User: The target is the cell division protein ZapC from Idiomarina loihiensis.

Target sequence: MESESHWLWLFNTESGKLSVKLSDTDVFDTPYKPSQLVNIHFNEQMMDIEDATTFQIVSETLEAYPADKMPCAPQNAALNATAWCRFGRPQMPQSWHFQKSDISEWPLERRLCELNSGFDQGLFLILDTDDEFATCLLLSEGMQLSAIKSLRQYHVIKVTLNRLLPATVDLALSAQSNWGQQLA

Starting antibody Fv: VH: QIQLVQSGSELKKPGASVKVSCKASGYTFTDYYMQWVRQAPGQGLEWIGWINTKTGKPKYAEDFKGRFVFSLDTSVSTAYLQISSLKAEDTAVYFCARSGYRSSGKYAMDYWGQGTTVTVSS VL: DIQMTQSPSFLSASVGDRVTITCRASQDISRYLAWYQQKPGQPPKLLIYAASILQSGVPDRFSGSGSGTDYTLTISSLQAEDVAVYYCQQYYSTPLTFGGGTKVEIK

Predicted structure:
Amino acid sequence: MESESHWLWLFNTESGKLSVKLSDTDVFDTPYKPSQLVNIHFNEQMMDIEDATTFQIVSETLEAYPADKMPCAPQNAALNATAWCRFGRPQMPQSWHFQKSDISEWPLERRLCELNSGFDQGLFLILDTDDEFATCLLLSEGMQLSAIKSLRQYHVIKVTLNRLLPATVDLALSAQSNWGQQLA
Amino acid sequence: QIQLVQSGSELKKPGASVKVSCKASGYTFTDYYMQWVRQAPGQGLEWIGWINTKTGKPKYAEDFKGRFVFSLDTSVSTAYLQISSLKAEDTAVYFCARSGYRSSGKYAMDYWGQGTTVTVSS
Amino acid sequence: DIQMTQSPSFLSASVGDRVTITCRASQDISRYLAWYQQKPGQPPKLLIYAASILQSGVPDRFSGSGSGTDYTLTISSLQAEDVAVYYCQQYYSTPLTFGGGTKVEIK
Repeated sequence: MESESHWLWLFNTESGKLSVKLSDTDVFDTPYKPSQLVNIHFNEQMMDIEDATTFQIVSETLEAYPADKMPCAPQNAALNATAWCRFGRPQMPQSWHFQKSDISEWPLERRLCELNSGFDQGLFLILDTDDEFATCLLLSEGMQLSAIKSLRQYHVIKVTLNRLLPATVDLALSAQSNWGQQLA
Repeated sequence: QIQLVQSGSELKKPGASVKVSCKASGYTFTDYYMQWVRQAPGQGLEWIGWINTKTGKPKYAEDFKGRFVFSLDTSVSTAYLQISSLKAEDTAVYFCARSGYRSSGKYAMDYWGQGTTVTVSS
Repeated sequence: DIQMTQSPSFLSASVGDRVTITCRASQDISRYLAWYQQKPGQPPKLLIYAASILQSGVPDRFSGSGSGTDYTLTISSLQAEDVAVYYCQQYYSTPLTFGGGTKVEIK
């Protein structure tokens, strides 16, 4: 998976589309609307080394999982995660969509989680966490939040830590590794 | 410019307490965690823990739970480390350090205080 | 806890030499690794974060590489002012842990 020395951020002010130019013929469109973004005052801008590093970390994290356990291509998730880390507007928490858990701490190394709306349970990539909140990017194809509201793939939501659930793929791995020690 | 200024060196007897201050300037104090690291004479670096400057919630390495207490005064952008019941093995230089700027470097320590030497001798 | 093993513990080289310091984590740390330089009587200074990103103001003769468990700090052409102890540090999980340090001296 190559990042980056030729990769460019593109922003089309007419359509409001944020994209990555991967080559002369290959452009990746992000799903984010301008109202969700900041610092988009450009037509074309080089990815910097921080962007490339974010892409590499997310790609490698997701590629460590069996492909049949992931609901998305790791490259697509990594491009959208990189875009959000660079240009995403800070969010207000929206924890009320999700059922509570007993979790009060979340290990730094746990990069995946699940959230349960009562209608659906989705797999998320954690973009950032602290001792109160997690900023989560949906990896599942979509997630029903209520009778009338859905979250689309790669969209980002911020929740309190007591909404996080261990990802099913990590529970299977913890039976075989040191992950079990960190869950306590 | 970003700067962390620590309080001066301390000479203490076993059983005493010490409170080291770390005053931050040049950035928004509550946007970054404050970390604490110690270095015994001739030894390497040892992580003590961090404090979330927005919530005041600390996290301590296991060996430092109990006698080591972090606190804040956000009105003067200052973090504190208090060590009670001092022992000879607490003799070290104590550093405060700010967490990093971006998520890929969030817990790397990008700016450090000058260090505070605490000497515990009978 | 993740143990960080640095080698060598001590290194003596001439000005202009390429210097390589290695750091091995007891488990995969996914590039969440920093390098620090500490000169005598000074606090540590961040050189590199995320395994390979050079901190602002650090000379480009310093570089970092690695992934998984194995990481390297390279000084492409050692200078007299590079005499210091160098530490790696993982920030993949708590507790945050440092390597034992590598003391670099000029012959």

What is the site like?

Expert: It combines a helical face, including Glu50, Ile57 and Glu60, with an acidic stretch from Asp128 to Glu132 and a loop around Leu108. All structures and outcomes here are predicted, not measured. Binder residues carry H: or L:, target residues have no prefix, and numbering is sequential along each chain.

User: Consider H:p.Lys57His, H:p.Arg102Asn and L:p.Tyr92Asn. The original residues respectively touch Asp131, salt-bridge to Asp48 and rest against Glu109. Does this candidate raise, lower or preserve binding?

Expert: It sharply lowers predicted binding, so the start remains the current lead. No reliable pose emerges. Losing the salt bridge and aromatic packing may matter, but no swap is isolated.

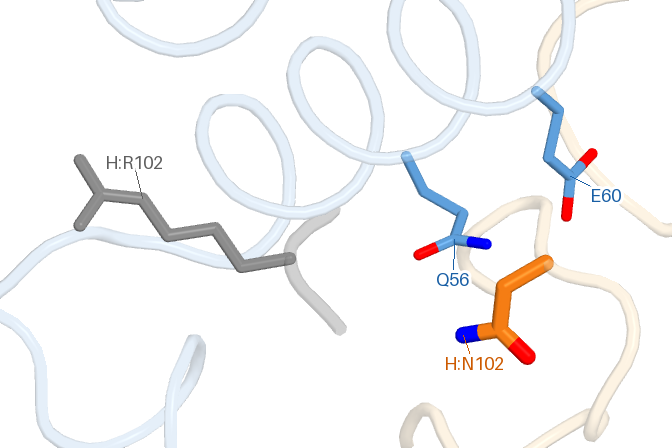
H:p.Arg102Asn near Gln56 and Glu60, with the old binder overlaid on the new pose, the old side chain gray, the new orange and target residues blue. In every panel, a dashed line is a polar contact in that particular model; the text follows the consensus of the predictions, so the two can differ.

User: How do H:p.Ser104His, L:p.Ser30Tyr and L:p.Tyr32Trp affect recognition? H:Ser104 hydrogen-bonds to Glu50, L:Ser30 grazes Ile57, and L:Tyr32 lies against Ile57 and Arg111.

Expert: Predicted recognition suffers badly, and the pose is uncertain. Three larger rings may crowd the helical face.

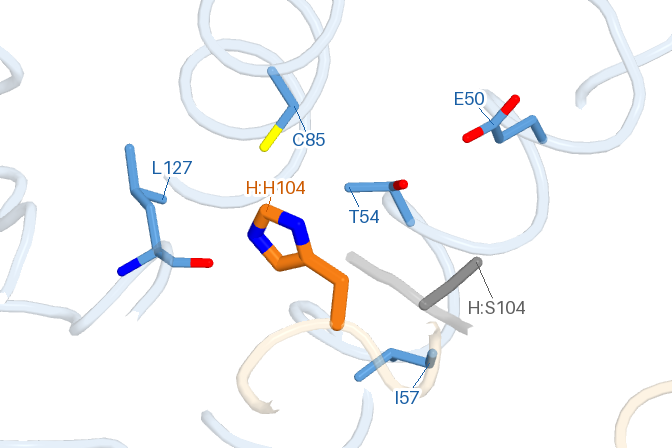
H:p.Ser104His with Glu50, Thr54 and Ile57.

User: Imagine the current lead with H:p.Thr28Asp, H:p.Ser103Trp and H:p.Ser104Phe. H:Thr28 has no stable contact, H:Ser103 brushes Cys85 and Leu127, and H:Ser104 bonds to Glu50. How does affinity compare?

Expert: Predicted affinity is higher, and all three swaps carry forward. H:Trp103 meets Cys85, Leu127 and Asp128 and hydrogen-bonds to the Cys85 backbone. H:Phe104 covers Thr54 and Ile57, while H:Asp28 has no lasting partner. Burying nonpolar surface probably drives the gain.

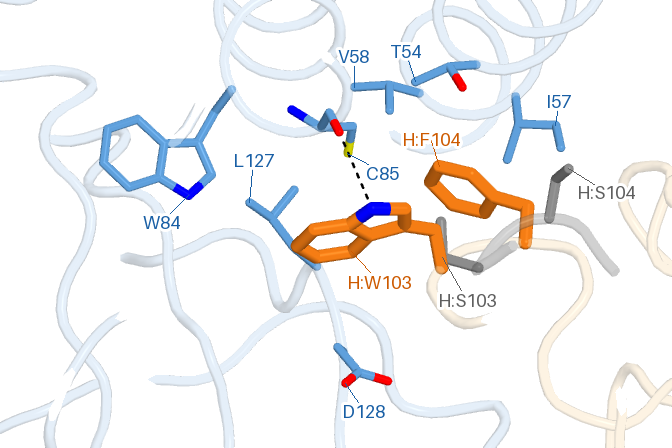
H:p.Ser103Trp and H:p.Ser104Phe with Thr54, Ile57, Cys85 and Leu127.

User: Classify H:p.Asp28Thr with H:p.Lys54Asn as affinity-enhancing, affinity-reducing or neutral. H:Asp28 is off the interface, and H:Lys54 just reaches Glu132.

Expert: Strongly affinity-reducing, by prediction. Neither new residue holds a contact, and the pose changes. Removing a positive charge near the acidic stretch may weaken attraction.

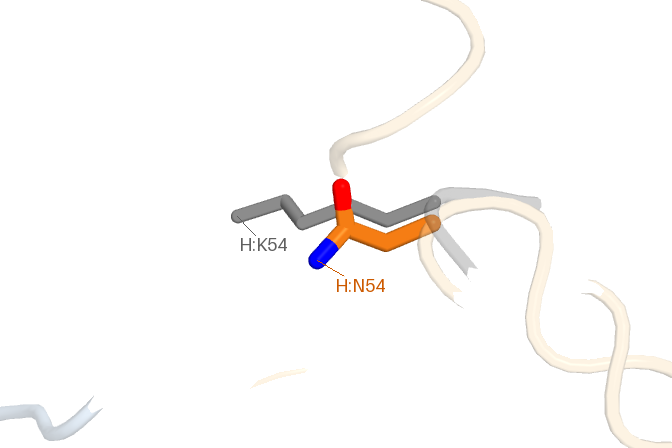
H:p.Lys54Asn, with the old binder overlaid on the new pose.

User: Can L:p.Arg31Leu out-bind the current lead? The arginine hydrogen-bonds to Gln56, touches Ile57 and salt-bridges to Glu60.

Expert: No, it is predicted to fall far short, with no dependable pose. Leucine can supply neither polar interaction, which plausibly explains the loss.

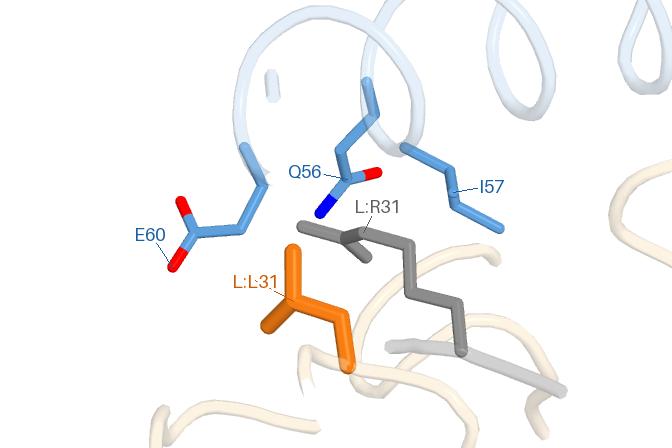
L:p.Arg31Leu with Gln56, Ile57 and Glu60.

User: Describe how a candidate with H:p.Asp28Thr and H:p.Ala108Thr binds. Neither old residue consistently touches ZapC.

Expert: It is modelled to bind slightly more tightly and becomes the current lead. Neither threonine makes a stable contact, so the cause is unclear, although H:Arg102 gains a salt bridge to Glu50. Since H:Thr28 is tolerated here, H:p.Lys54Asn is the likelier cause of the earlier drop.

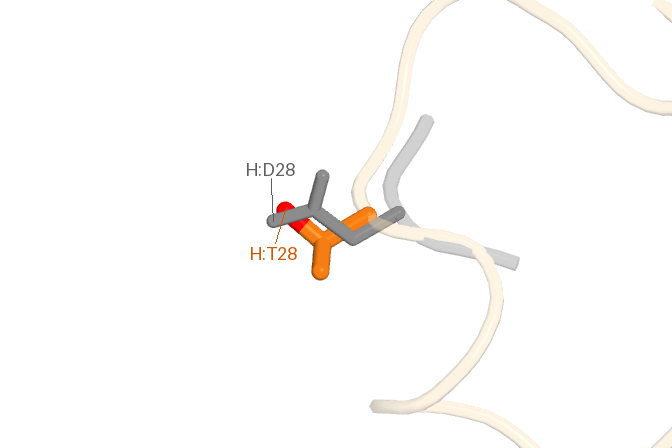
A close view of H:p.Asp28Thr.

User: Consider H:p.Tyr101Arg, H:p.Arg102Trp and H:p.Trp103Leu. H:Tyr101 lacks a steady partner, H:Arg102 pairs with Glu50, and H:Trp103 touches Trp84, Cys85, Leu127, Asp128 and Thr135. Is binding raised, lowered or preserved?

Expert: Predicted binding is roughly preserved, and the current lead stays. H:Arg101 finds no partner, H:Trp102 lies against Glu50 and Thr53, and H:Leu103 retains only Asp128. New packing may offset what is lost.

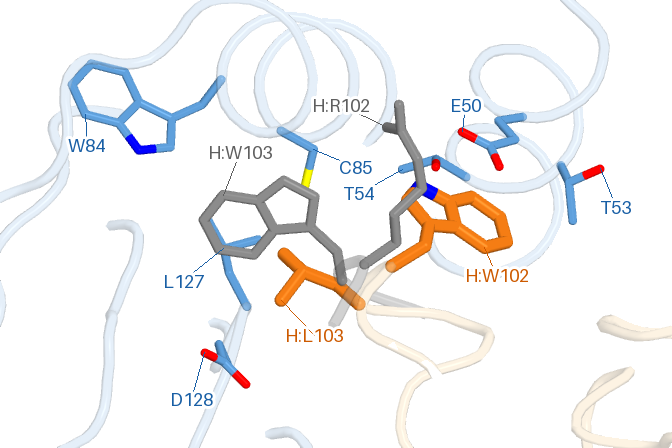
H:p.Trp103Leu and H:p.Arg102Trp with Glu50, Thr53, Cys85 and Asp128.

User: What happens to recognition with H:p.Lys57His and H:p.Trp103Leu? The lysine touches Asp131, and the tryptophan covers the patch around Cys85.

Expert: Predicted recognition suffers slightly. H:His57 adds a hydrogen bond to Asp131, while H:Leu103 touches Cys85 and Asp128 without tryptophan's backbone bond. The smaller side chain may cost more than histidine adds.

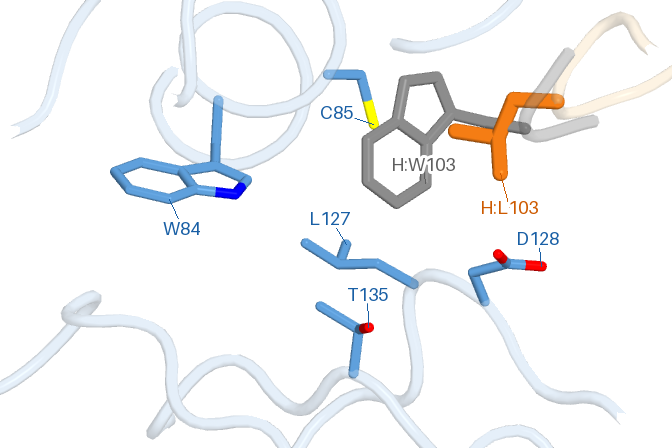
H:p.Trp103Leu with Trp84, Cys85, Leu127 and Asp128.

User: Imagine changing only H:p.Asn52Lys and L:p.Tyr92Gln. H:Asn52 hydrogen-bonds to Asp131, and L:Tyr92 rests on Glu109, their backbones hydrogen-bonded. How does affinity compare?

Expert: Expected affinity is much lower, with no trustworthy pose. Lysine may be too long despite its complementary charge, or the tyrosine ring may be missed.

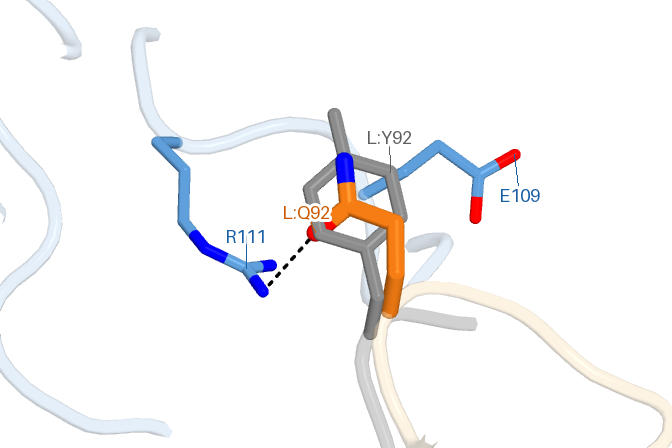
L:p.Tyr92Gln with Glu109 and Arg111.

User: Classify the combination of H:p.Tyr101Arg, H:p.Arg102Trp, H:p.Trp103Leu, H:p.Thr108Ala and L:p.Ile29Val. Among the old residues, only H:Arg102 and H:Trp103 hold contacts, at Glu50 and the Cys85 patch respectively.

Expert: It is predicted to be affinity-enhancing and becomes the current lead. H:Arg101 now salt-bridges to Glu50, H:Trp102 covers Glu50 and Thr53, and H:Leu103 touches Asp128. Keeping a charge partner for Glu50 alongside aromatic packing may explain the gain. Those three swaps alone only tie, so H:Ala108, L:Val29 or both seem to help indirectly.

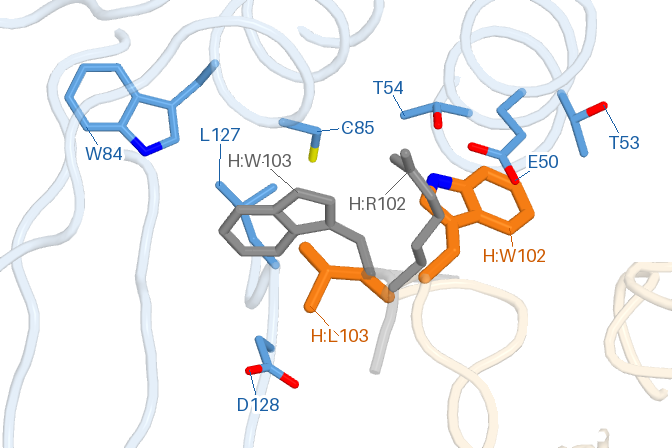
H:p.Trp103Leu and H:p.Arg102Trp beside Glu50, Thr53 and Asp128.

User: Can a candidate with H:p.Leu103Met, H:p.Phe104Tyr and L:p.Val29Ile out-bind that? H:Leu103 touches Asp128, H:Phe104 sits against Thr54, Ile57 and Cys85, and L:Val29 has no stable contact.

Expert: No, predicted binding falls far short, and the pose shifts. H:Met103 adds Leu127, while H:Tyr104 reaches Val58 and Arg111 and hydrogen-bonds to the Ile126 backbone. Accommodating the hydroxyl or the longer methionine may displace the loop.

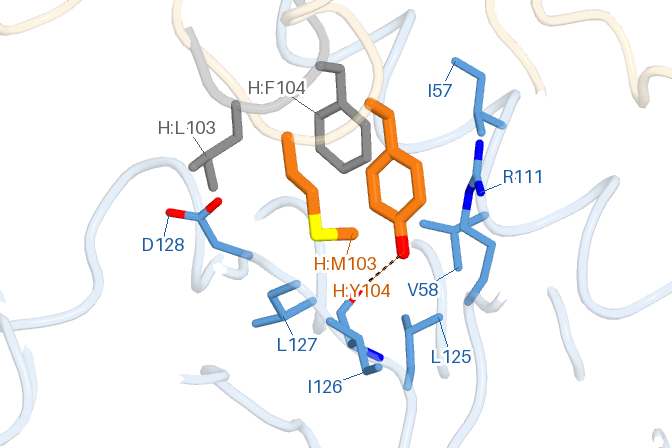
H:p.Phe104Tyr and H:p.Leu103Met with Ile57, Arg111, Ile126 and Leu127.

User: Describe binding with H:p.Leu103Gln and L:p.Val29Ile. Again, the leucine meets Asp128 and the valine has no partner.

Expert: It is computed to bind about as well as the current lead, which stays. H:Gln103 also touches Asp128, suggesting that this contact does not require a hydrophobic residue.

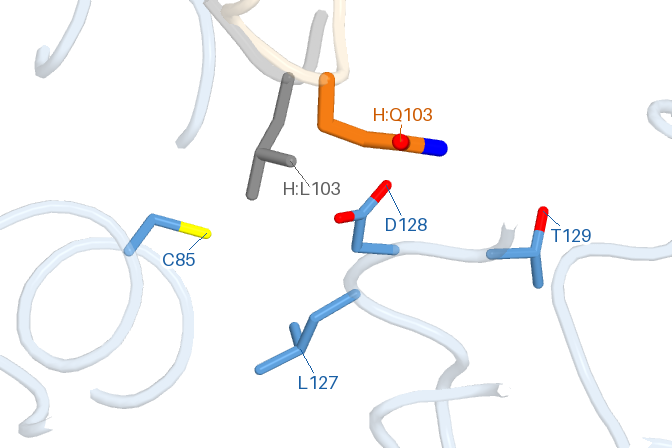
H:p.Leu103Gln with Cys85, Leu127 and Asp128.

User: Consider H:p.Ser99Thr, H:p.Leu103Met and L:p.Val29Ile. Only the leucine has a steady contact, with Asp128. Does binding rise, fall or hold?

Expert: Predicted binding falls steeply. The pose shifts, H:Met103 meets Thr54 and Cys85, and H:Phe104 loses Thr54 and Ile57. Methionine appears in both of these shifted candidates and may disturb its neighbour, though it is never swapped in alone.

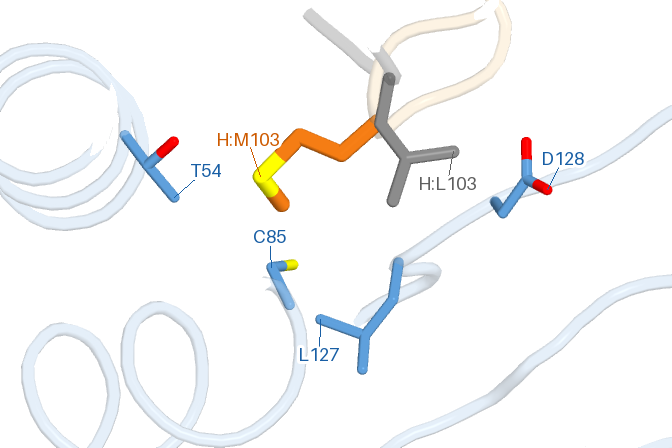
H:p.Leu103Met with Thr54, Cys85, Leu127 and Asp128.

User: How is recognition affected by H:p.Lys57Tyr and L:p.Arg31Phe? The lysine touches Asp131, while the arginine lies along Gln56 and Ile57 and pairs with Glu60.

Expert: Predicted recognition looks essentially the same, and neither swap is kept. H:Tyr57 retains Asp131, and L:Phe31 spans Gln56, Ile57 and Glu60. A broad ring may compensate for the salt bridge where leucine cannot, although the other residues differ too.

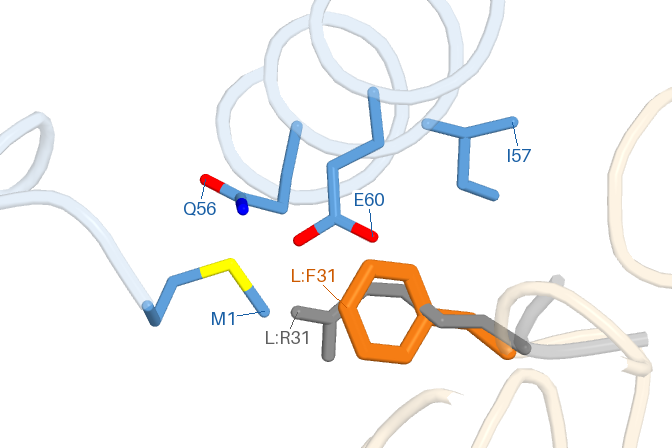
L:p.Arg31Phe with Gln56, Ile57 and Glu60.

User: Which design is best overall?

Expert: The current lead, predicted to bind far better than the start, with a confidently modelled interface. It carries H:p.Tyr101Arg, H:p.Arg102Trp, H:p.Ser103Leu, H:p.Ser104Phe and L:p.Ile29Val.

Final sequence: VH: QIQLVQSGSELKKPGASVKVSCKASGYTFTDYYMQWVRQAPGQGLEWIGWINTKTGKPKYAEDFKGRFVFSLDTSVSTAYLQISSLKAEDTAVYFCARSGRWLFGKYAMDYWGQGTTVTVSS VL: DIQMTQSPSFLSASVGDRVTITCRASQDVSRYLAWYQQKPGQPPKLLIYAASILQSGVPDRFSGSGSGTDYTLTISSLQAEDVAVYYCQQYYSTPLTFGGGTKVEIK

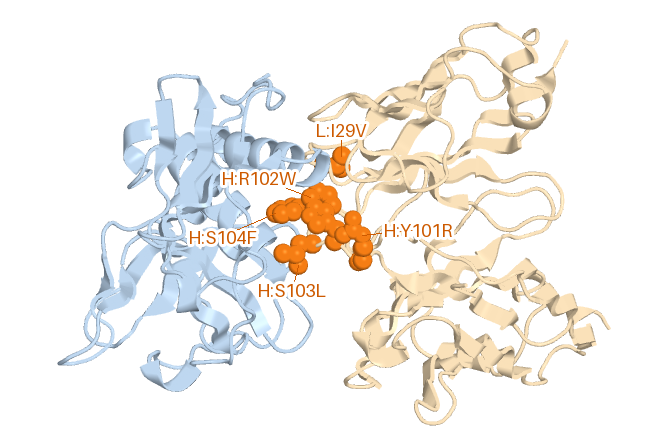
The final complex, with ZapC pale blue, the binder pale orange and side chains that differ from the start as orange spheres.

User: What does this target want from a binder?

Expert: The predictions favor a heavy-chain CDR3 that combines positive charges with aromatic packing: H:Arg101 at Glu50, H:Lys106 at Asp128, H:Trp102 over Thr53, and H:Phe104 against Thr54, Ile57 and Cys85. Leucine or glutamine suits H:103 in this setting.

Around that core, they favor short hydrogen-bonding residues, H:Asn52 and H:Thr55, at Asp131, and tyrosines at H:107, L:32 and L:92 along the Leu108 to Arg111 loop. L:31 suits arginine or possibly phenylalanine.

They argue against leucine at L:31. Less certainly, because those swaps come in groups, they discourage methionine at H:103, histidine or tyrosine at H:104, and giving up H:Asn52, H:Lys54 or L:Tyr92.